The starting design is an 84-residue minibinder that rests its first and third helices against a glutaredoxin domain-containing protein from flowering plants (Mesangiospermae). All structures and outcomes here are computed predictions, not assay measurements.

Target sequence: MALVTALVNERPVVIFSKSSCCMCYTIRTLISSFGANPTVYEVDEHPQGKQIEKELKGLGCKPSVPAVFIGEELIGGANEIMSLHLKGQLVPLLLNANAIWL

Starting design: SNNSNNPLGFDVDDARDFLNFLRKLIRIVGRRHPGSPDVAEAVRLHRRAMRILRRMVEEGVTRRDIREFRRLLVRLIFIVLALA

The two are predicted to dock like this:
Amino acid sequence: MALVTALVNERPVVIFSKSSCCMCYTIRTLISSFGANPTVYEVDEHPQGKQIEKELKGLGCKPSVPAVFIGEELIGGANEIMSLHLKGQLVPLLLNANAIWL
Amino acid sequence: SNNSNNPLGFDVDDARDFLNFLRKLIRIVGRRHPGSPDVAEAVRLHRRAMRILRRMVEEGVTRRDIREFRRLLVRLIFIVLALA
């Protein structure tokens, strides 16, 4: 079982982050602004952080953080989140995952 | 240069790539909202963020520059958010 799969299981929004990453801070702030309560894993502080980063890179995350999962599915990093928002698709994903409500 | 990047955990290349991507998004929202003062503000913030990044490369990364860069990024993405 991939470690990332276990960490995102049954959580509406999961963000893999590093504590000093400005893009990670920015994306966390954006997602929280919609009323979501993301589960954040700081991979630079996590006991299995190296394995987590390996798995995220294997899923195509470059850079490995931020990596955002909504409804247990990898959405992407900072670029992908901003693109989805520009397309009007980010809030519907959050709603569909029960990460926020109206 | 040799006092940049990782001593404070700041990756200049990742930041530059994100700003280059955001420039494309600002162009898109600018076409959607011609003459918008919010688009003009987004352009101004992007230019300021790029200047800070160049200073980090040329003169070294400082905690003050990281804080200001982060503040500019947050302001910038919320303007793009509002214009989407």

Binder helix 1 reaches from target M23 and P63 to target M82 and L86, while helix 3 follows the target helix spanning C22 to S33. Below, residues belong to the binder unless marked as the target's. The starting design is the first lead.

## Candidate 1

What happens when F18H replaces a phenylalanine lying against target M23, A78 and M82?

Prediction: The mutation is expected to hurt greatly. Histidine keeps only target M23, and its smaller, more polar ring probably suits this hydrophobic patch poorly.

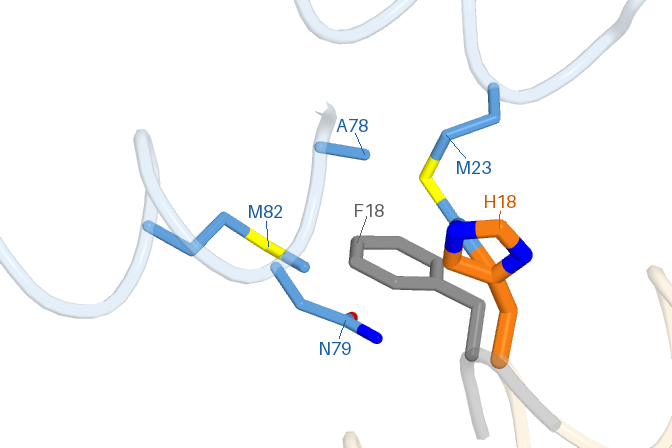
F18H, with the old side chain gray, the new one orange, and target M23, A78, N79 and M82 blue. Here and below, any dashes link polar atoms that lie close in one sampled model; the description keeps to bonds found in a majority of the models.

## Candidate 2

L73 touches target C22 and M23. How does L73F fare?

Prediction: It is computed to be unfavorable. The ring adds target T26, but F10, R70 and F78 each lose a contact, suggesting that its bulk disturbs the surrounding fit.

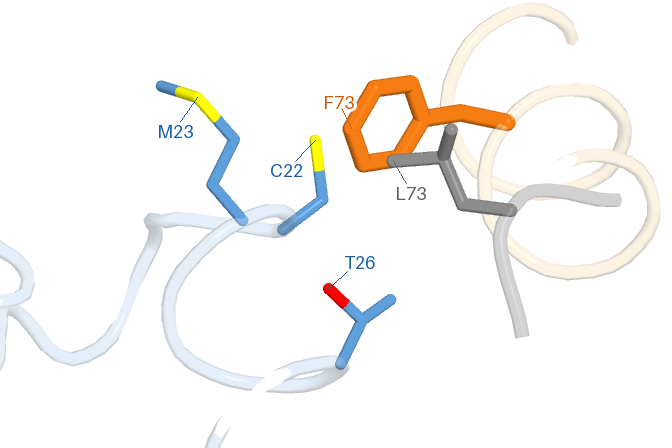
L73F beside target C22, M23 and T26.

## Candidate 3

F21 meets target N79, V74 target Y25 and T26, I77 target T26 and M82, and A84 target L86. What do F21H, V74S, I77L and A84L do together?

Prediction: The set is predicted to be very damaging. No reliable binding arrangement emerges, and no single mutation can be blamed.

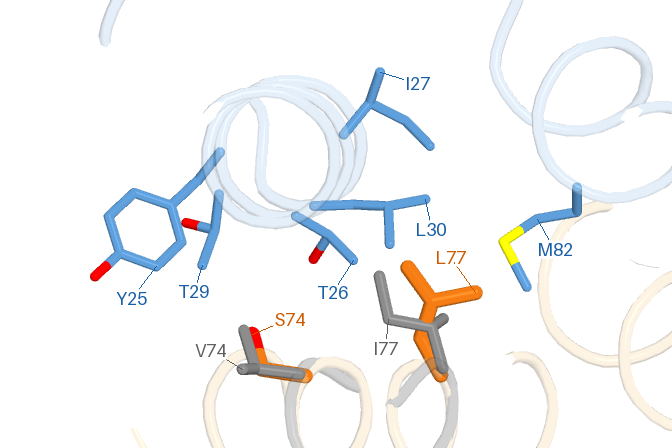
I77L and V74S, overlaid on the earlier pose, near target Y25, T26 and M82.

## Candidate 4

How does D14Y affect a helix 1 position that touches target P63?

Prediction: It is expected to help, and this candidate becomes the current lead. Tyrosine keeps target P63 and adds target M23 and P66, probably covering nonpolar surface that the short, charged aspartate cannot.

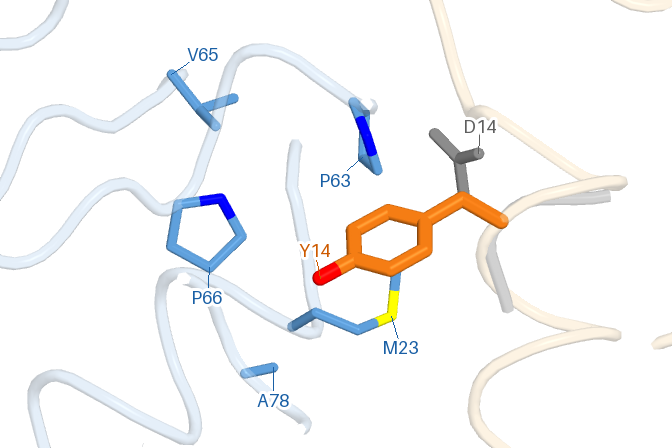
D14Y with target M23, P63 and P66.

## Candidate 5

Loop residue G9 only grazes target S20. What follows from G9S?

Prediction: The change is computed to be unfavorable. Serine finds no lasting contact with the target, and the loop may need glycine's backbone freedom.

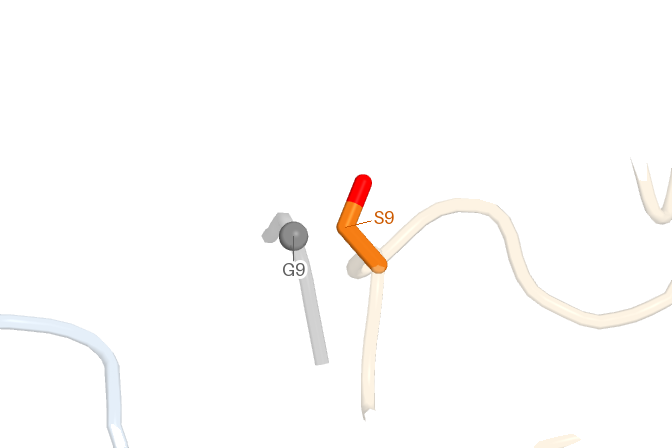
G9S, with no target residue near enough to show.

## Candidate 6

What does V74W do where valine sits against target Y25 and T26?

Prediction: Severe damage is predicted. Tryptophan trades both partners for target T29, while I77 and F78 lose target L30. The large ring likely crowds the two facing helices.

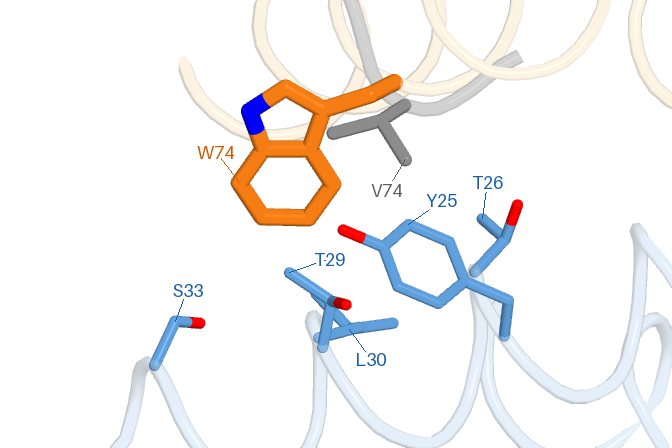
V74W alongside target Y25, T26, T29 and L30.

## Candidate 7

F18 bridges target M23, A78 and M82. How does F18L compare with the current lead?

Prediction: It is expected to hurt badly, leaving the binder without a dependable placement. Leucine is also hydrophobic, so the size and flat shape of phenylalanine appear to matter.

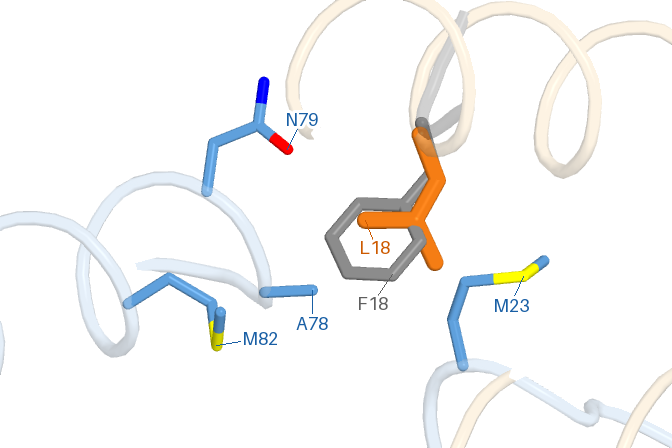
F18L, overlaid on the earlier pose, with target M23, A78 and M82.

## Candidate 8

L8 has a backbone hydrogen bond to target S20, D11 has no stable partner, and F18 and L73 share target M23. What about combining L8Q, D11N, F18L and L73P?

Prediction: The combination is computed to be highly unfavorable, and its docking is uncertain. F18L could account for that alone, though proline may also distort helix 3.

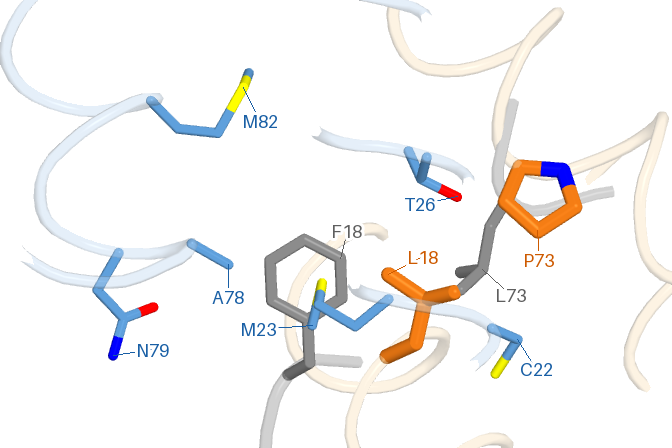
F18L and L73P near target C22, M23 and M82.

## Candidate 9

F78 covers target T29, L30 and S33. What is the effect of F78L?

Prediction: This mutation is predicted to be damaging. Leucine merely brushes target S33, apparently lacking the reach to span this stretch of helix.

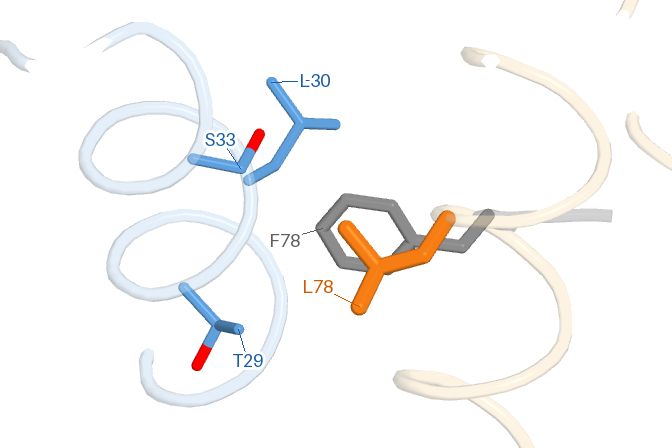
F78L facing target T29, L30 and S33.

## Candidate 10

With Y14 present, how does L73F fare at the leucine touching target C22 and M23?

Prediction: Here it is expected to hurt greatly. No trustworthy pose remains to explain why, although crowding is again plausible.

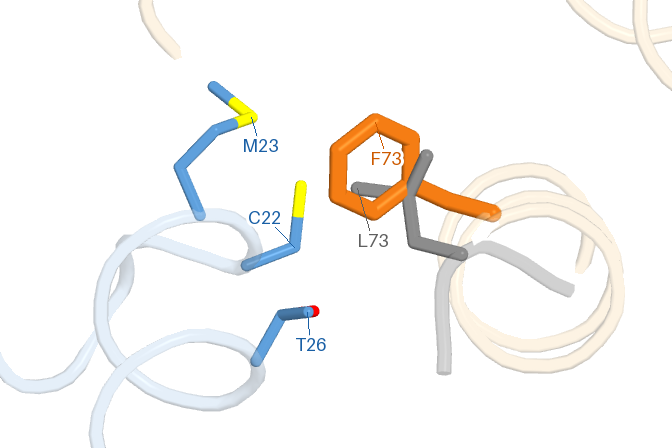
L73F with target C22, M23 and T26.

## Candidate 11

Loop residue F10 leans on target C22. What does F10D bring?

Prediction: The result is computed to be strongly unfavorable. Aspartate holds no steady contact, and L73 also loses target C22. A charged group is probably a poor cover for this cysteine.

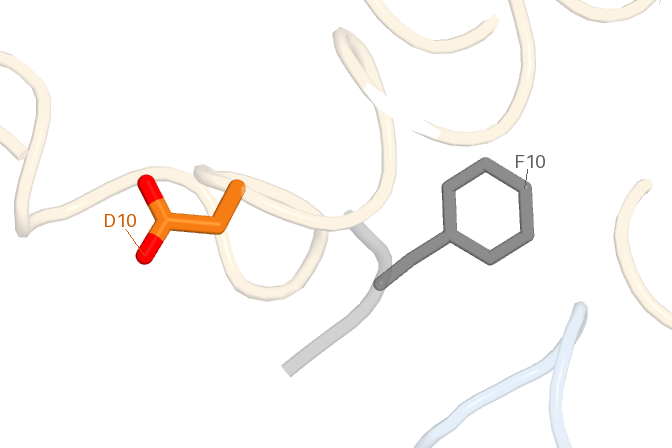
F10D, with the old binder overlaid on the new pose and no target residue within range.

## Candidate 12

What happens when L25R replaces a leucine resting on target M82?

Prediction: It is predicted to be very damaging. Arginine touches target L86 instead, and the likely cost is the lost hydrophobic fit against the methionine.

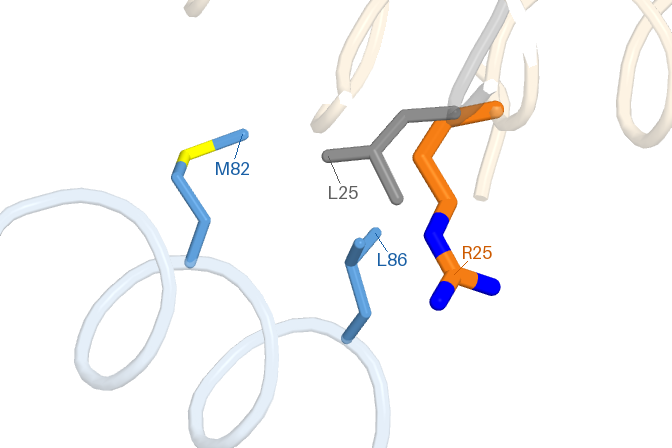
L25R near target M82 and L86.

## Candidate 13

F69 also lies against target C22. How does the design respond to F69G?

Prediction: The mutation is expected to hurt substantially. Glycine scarcely reaches the cysteine, although I66 gains target S20 and C22. Removing the ring probably costs packing, and glycine may loosen helix 3.

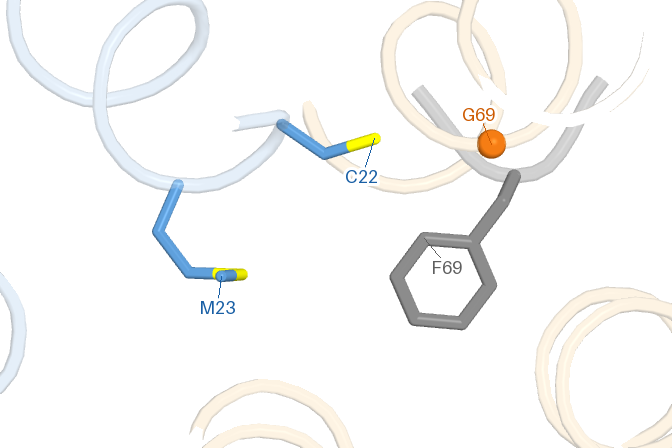
F69G beside target C22 and M23.

## Candidate 14

D11 lacks a steady partner, R32 grazes target L86, L73 meets target C22 and M23, and L81 meets target L30, M82 and H85. What comes of D11H, R32S, L73Y and L81A?

Prediction: Together they are computed to be very unfavorable, with no well-defined complex. Tyrosine at 73 may crowd the site as phenylalanine seems to, but its effect is not isolated.

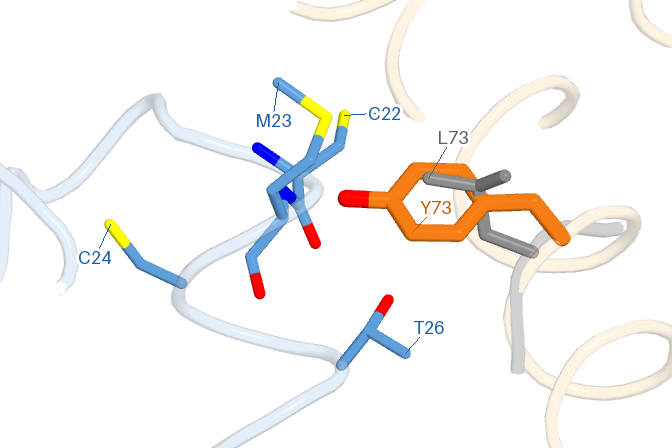
L73Y, overlaid on the earlier pose, near target C22, M23 and T26.

## Candidate 15

Y14, F18 and L73 all touch target M23, while R32 skims target L86. How do Y14F, F18Y, R32P and L73V perform jointly?

Prediction: Heavy damage is predicted, and the binder cannot be placed reliably. Altered packing around the methionine or a proline in helix 1 could each contribute.

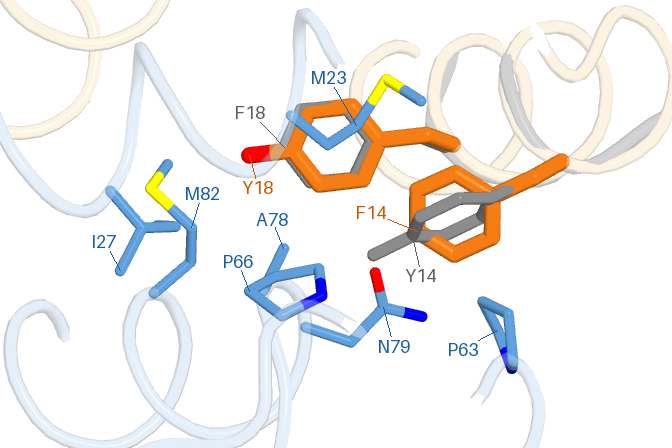
Y14F and F18Y, overlaid on the earlier pose, with target M23, P63 and M82.

## Candidate 16

L81 contacts target L30, M82 and H85. What does L81A do by itself?

Prediction: It is predicted to be advantageous, and joins D14Y in the current lead. Alanine gives up that packing but makes a backbone hydrogen bond to target H85. R32 bonds to the backbone of target L86, F18 gains target N79, and L73 gains target T26. A smaller side chain may let the helices settle more comfortably.

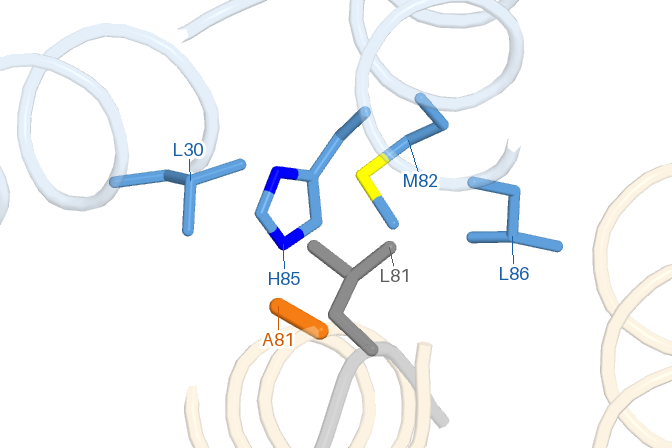
L81A among target L30, M82, H85 and L86.

## Candidate 17

F21 rests on target N79. What changes with F21H alone?

Prediction: It is predicted to be tolerated, with essentially no change, and is not carried forward. Histidine keeps the contact and hydrogen-bonds to target S83 and the backbone of target N79. These bonds may only repay the cost of taking polar groups out of water.

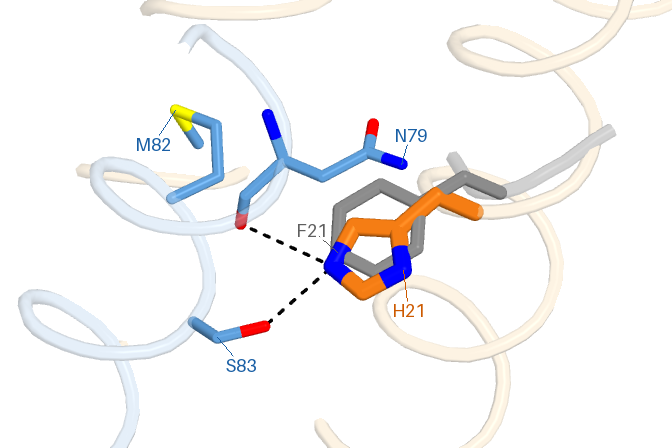
F21H next to target N79, M82 and S83.

## Candidate 18

F18 now touches target M23, A78, N79 and M82. How does F18L fare alongside A81?

Prediction: It is again computed to be highly unfavorable. No convincing pose forms, consistent with a need for the phenyl ring.

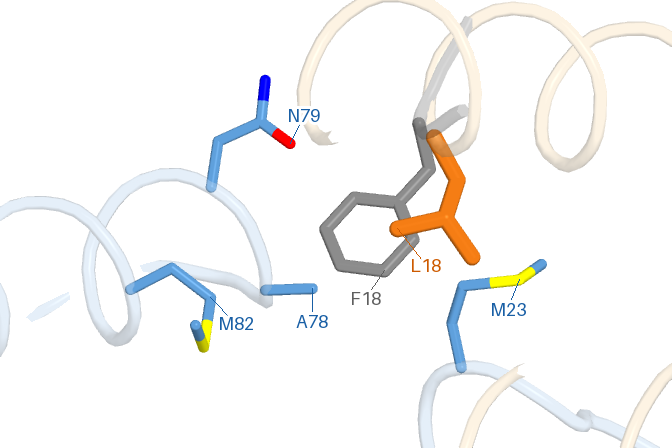
F18L, overlaid on the earlier pose, amid target M23, A78, N79 and M82.

## Candidate 19

L8 now has no stable contact, Y14 touches target M23, P63 and P66, A15 target M23, and I77 target T26, L30 and M82. What results from L8T, Y14D, A15H and I77V?

Prediction: The set is expected to help, and all four mutations enter the current lead. H15 lies against target C21, C22 and M23 and hydrogen-bonds to the backbone of the latter two. T8 and F10 make backbone hydrogen bonds to target S20. The restored D14 keeps only target P63, and V77 loses target L30. The new bonds may outweigh the lost packing, but no mutation can be credited separately.

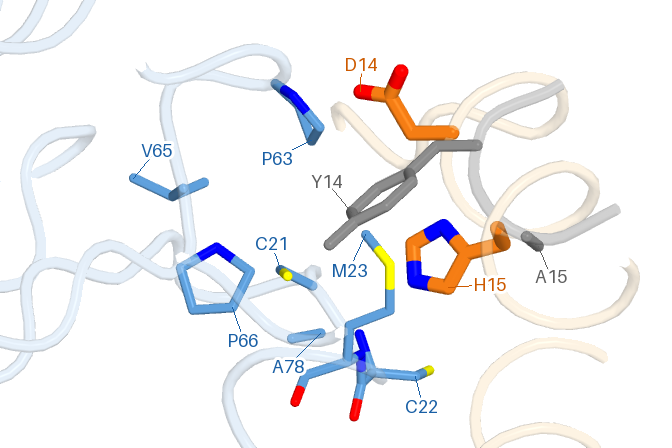
Y14D and A15H with target C21, C22, M23 and P63.

## What does this target want from a binder?

Candidate 19 is the best design overall and is predicted to be far more favorable than the start, from which it differs by L8T, A15H, I77V and L81A. Its interface is modelled with confidence.

Final design: SNNSNNPTGFDVDDHRDFLNFLRKLIRIVGRRHPGSPDVAEAVRLHRRAMRILRRMVEEGVTRRDIREFRRLLVRLVFIVAALA

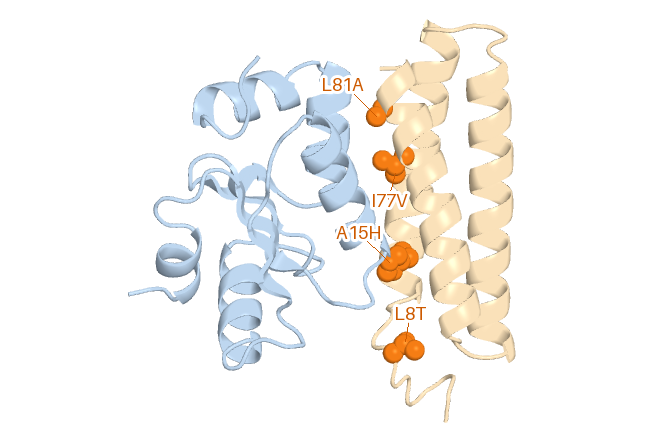
The final complex, with the target pale blue, the binder pale orange and side chains that differ from the start as orange spheres.

The predictions favor hydrophobic cover over target C22, M23 and M82, supplied by phenylalanines at binder positions 10, 18 and 69 and leucines at 25 and 73. Along the target helix from Y25 to S33, they prefer a compact V74 and an aromatic F78. Alanine is favored over leucine at 81, and glycine over serine at 9.

Around that core there is more choice. Tyrosine at 14 is favorable as a single mutation, yet the best design has aspartate there, with T8 and H15 hydrogen-bonding to target S20, C22 and M23. Position 21 accepts phenylalanine or histidine.

The predictions argue against charge at 10 or 25, large rings at 73 or 74, and smaller side chains at 18, 69 or 78.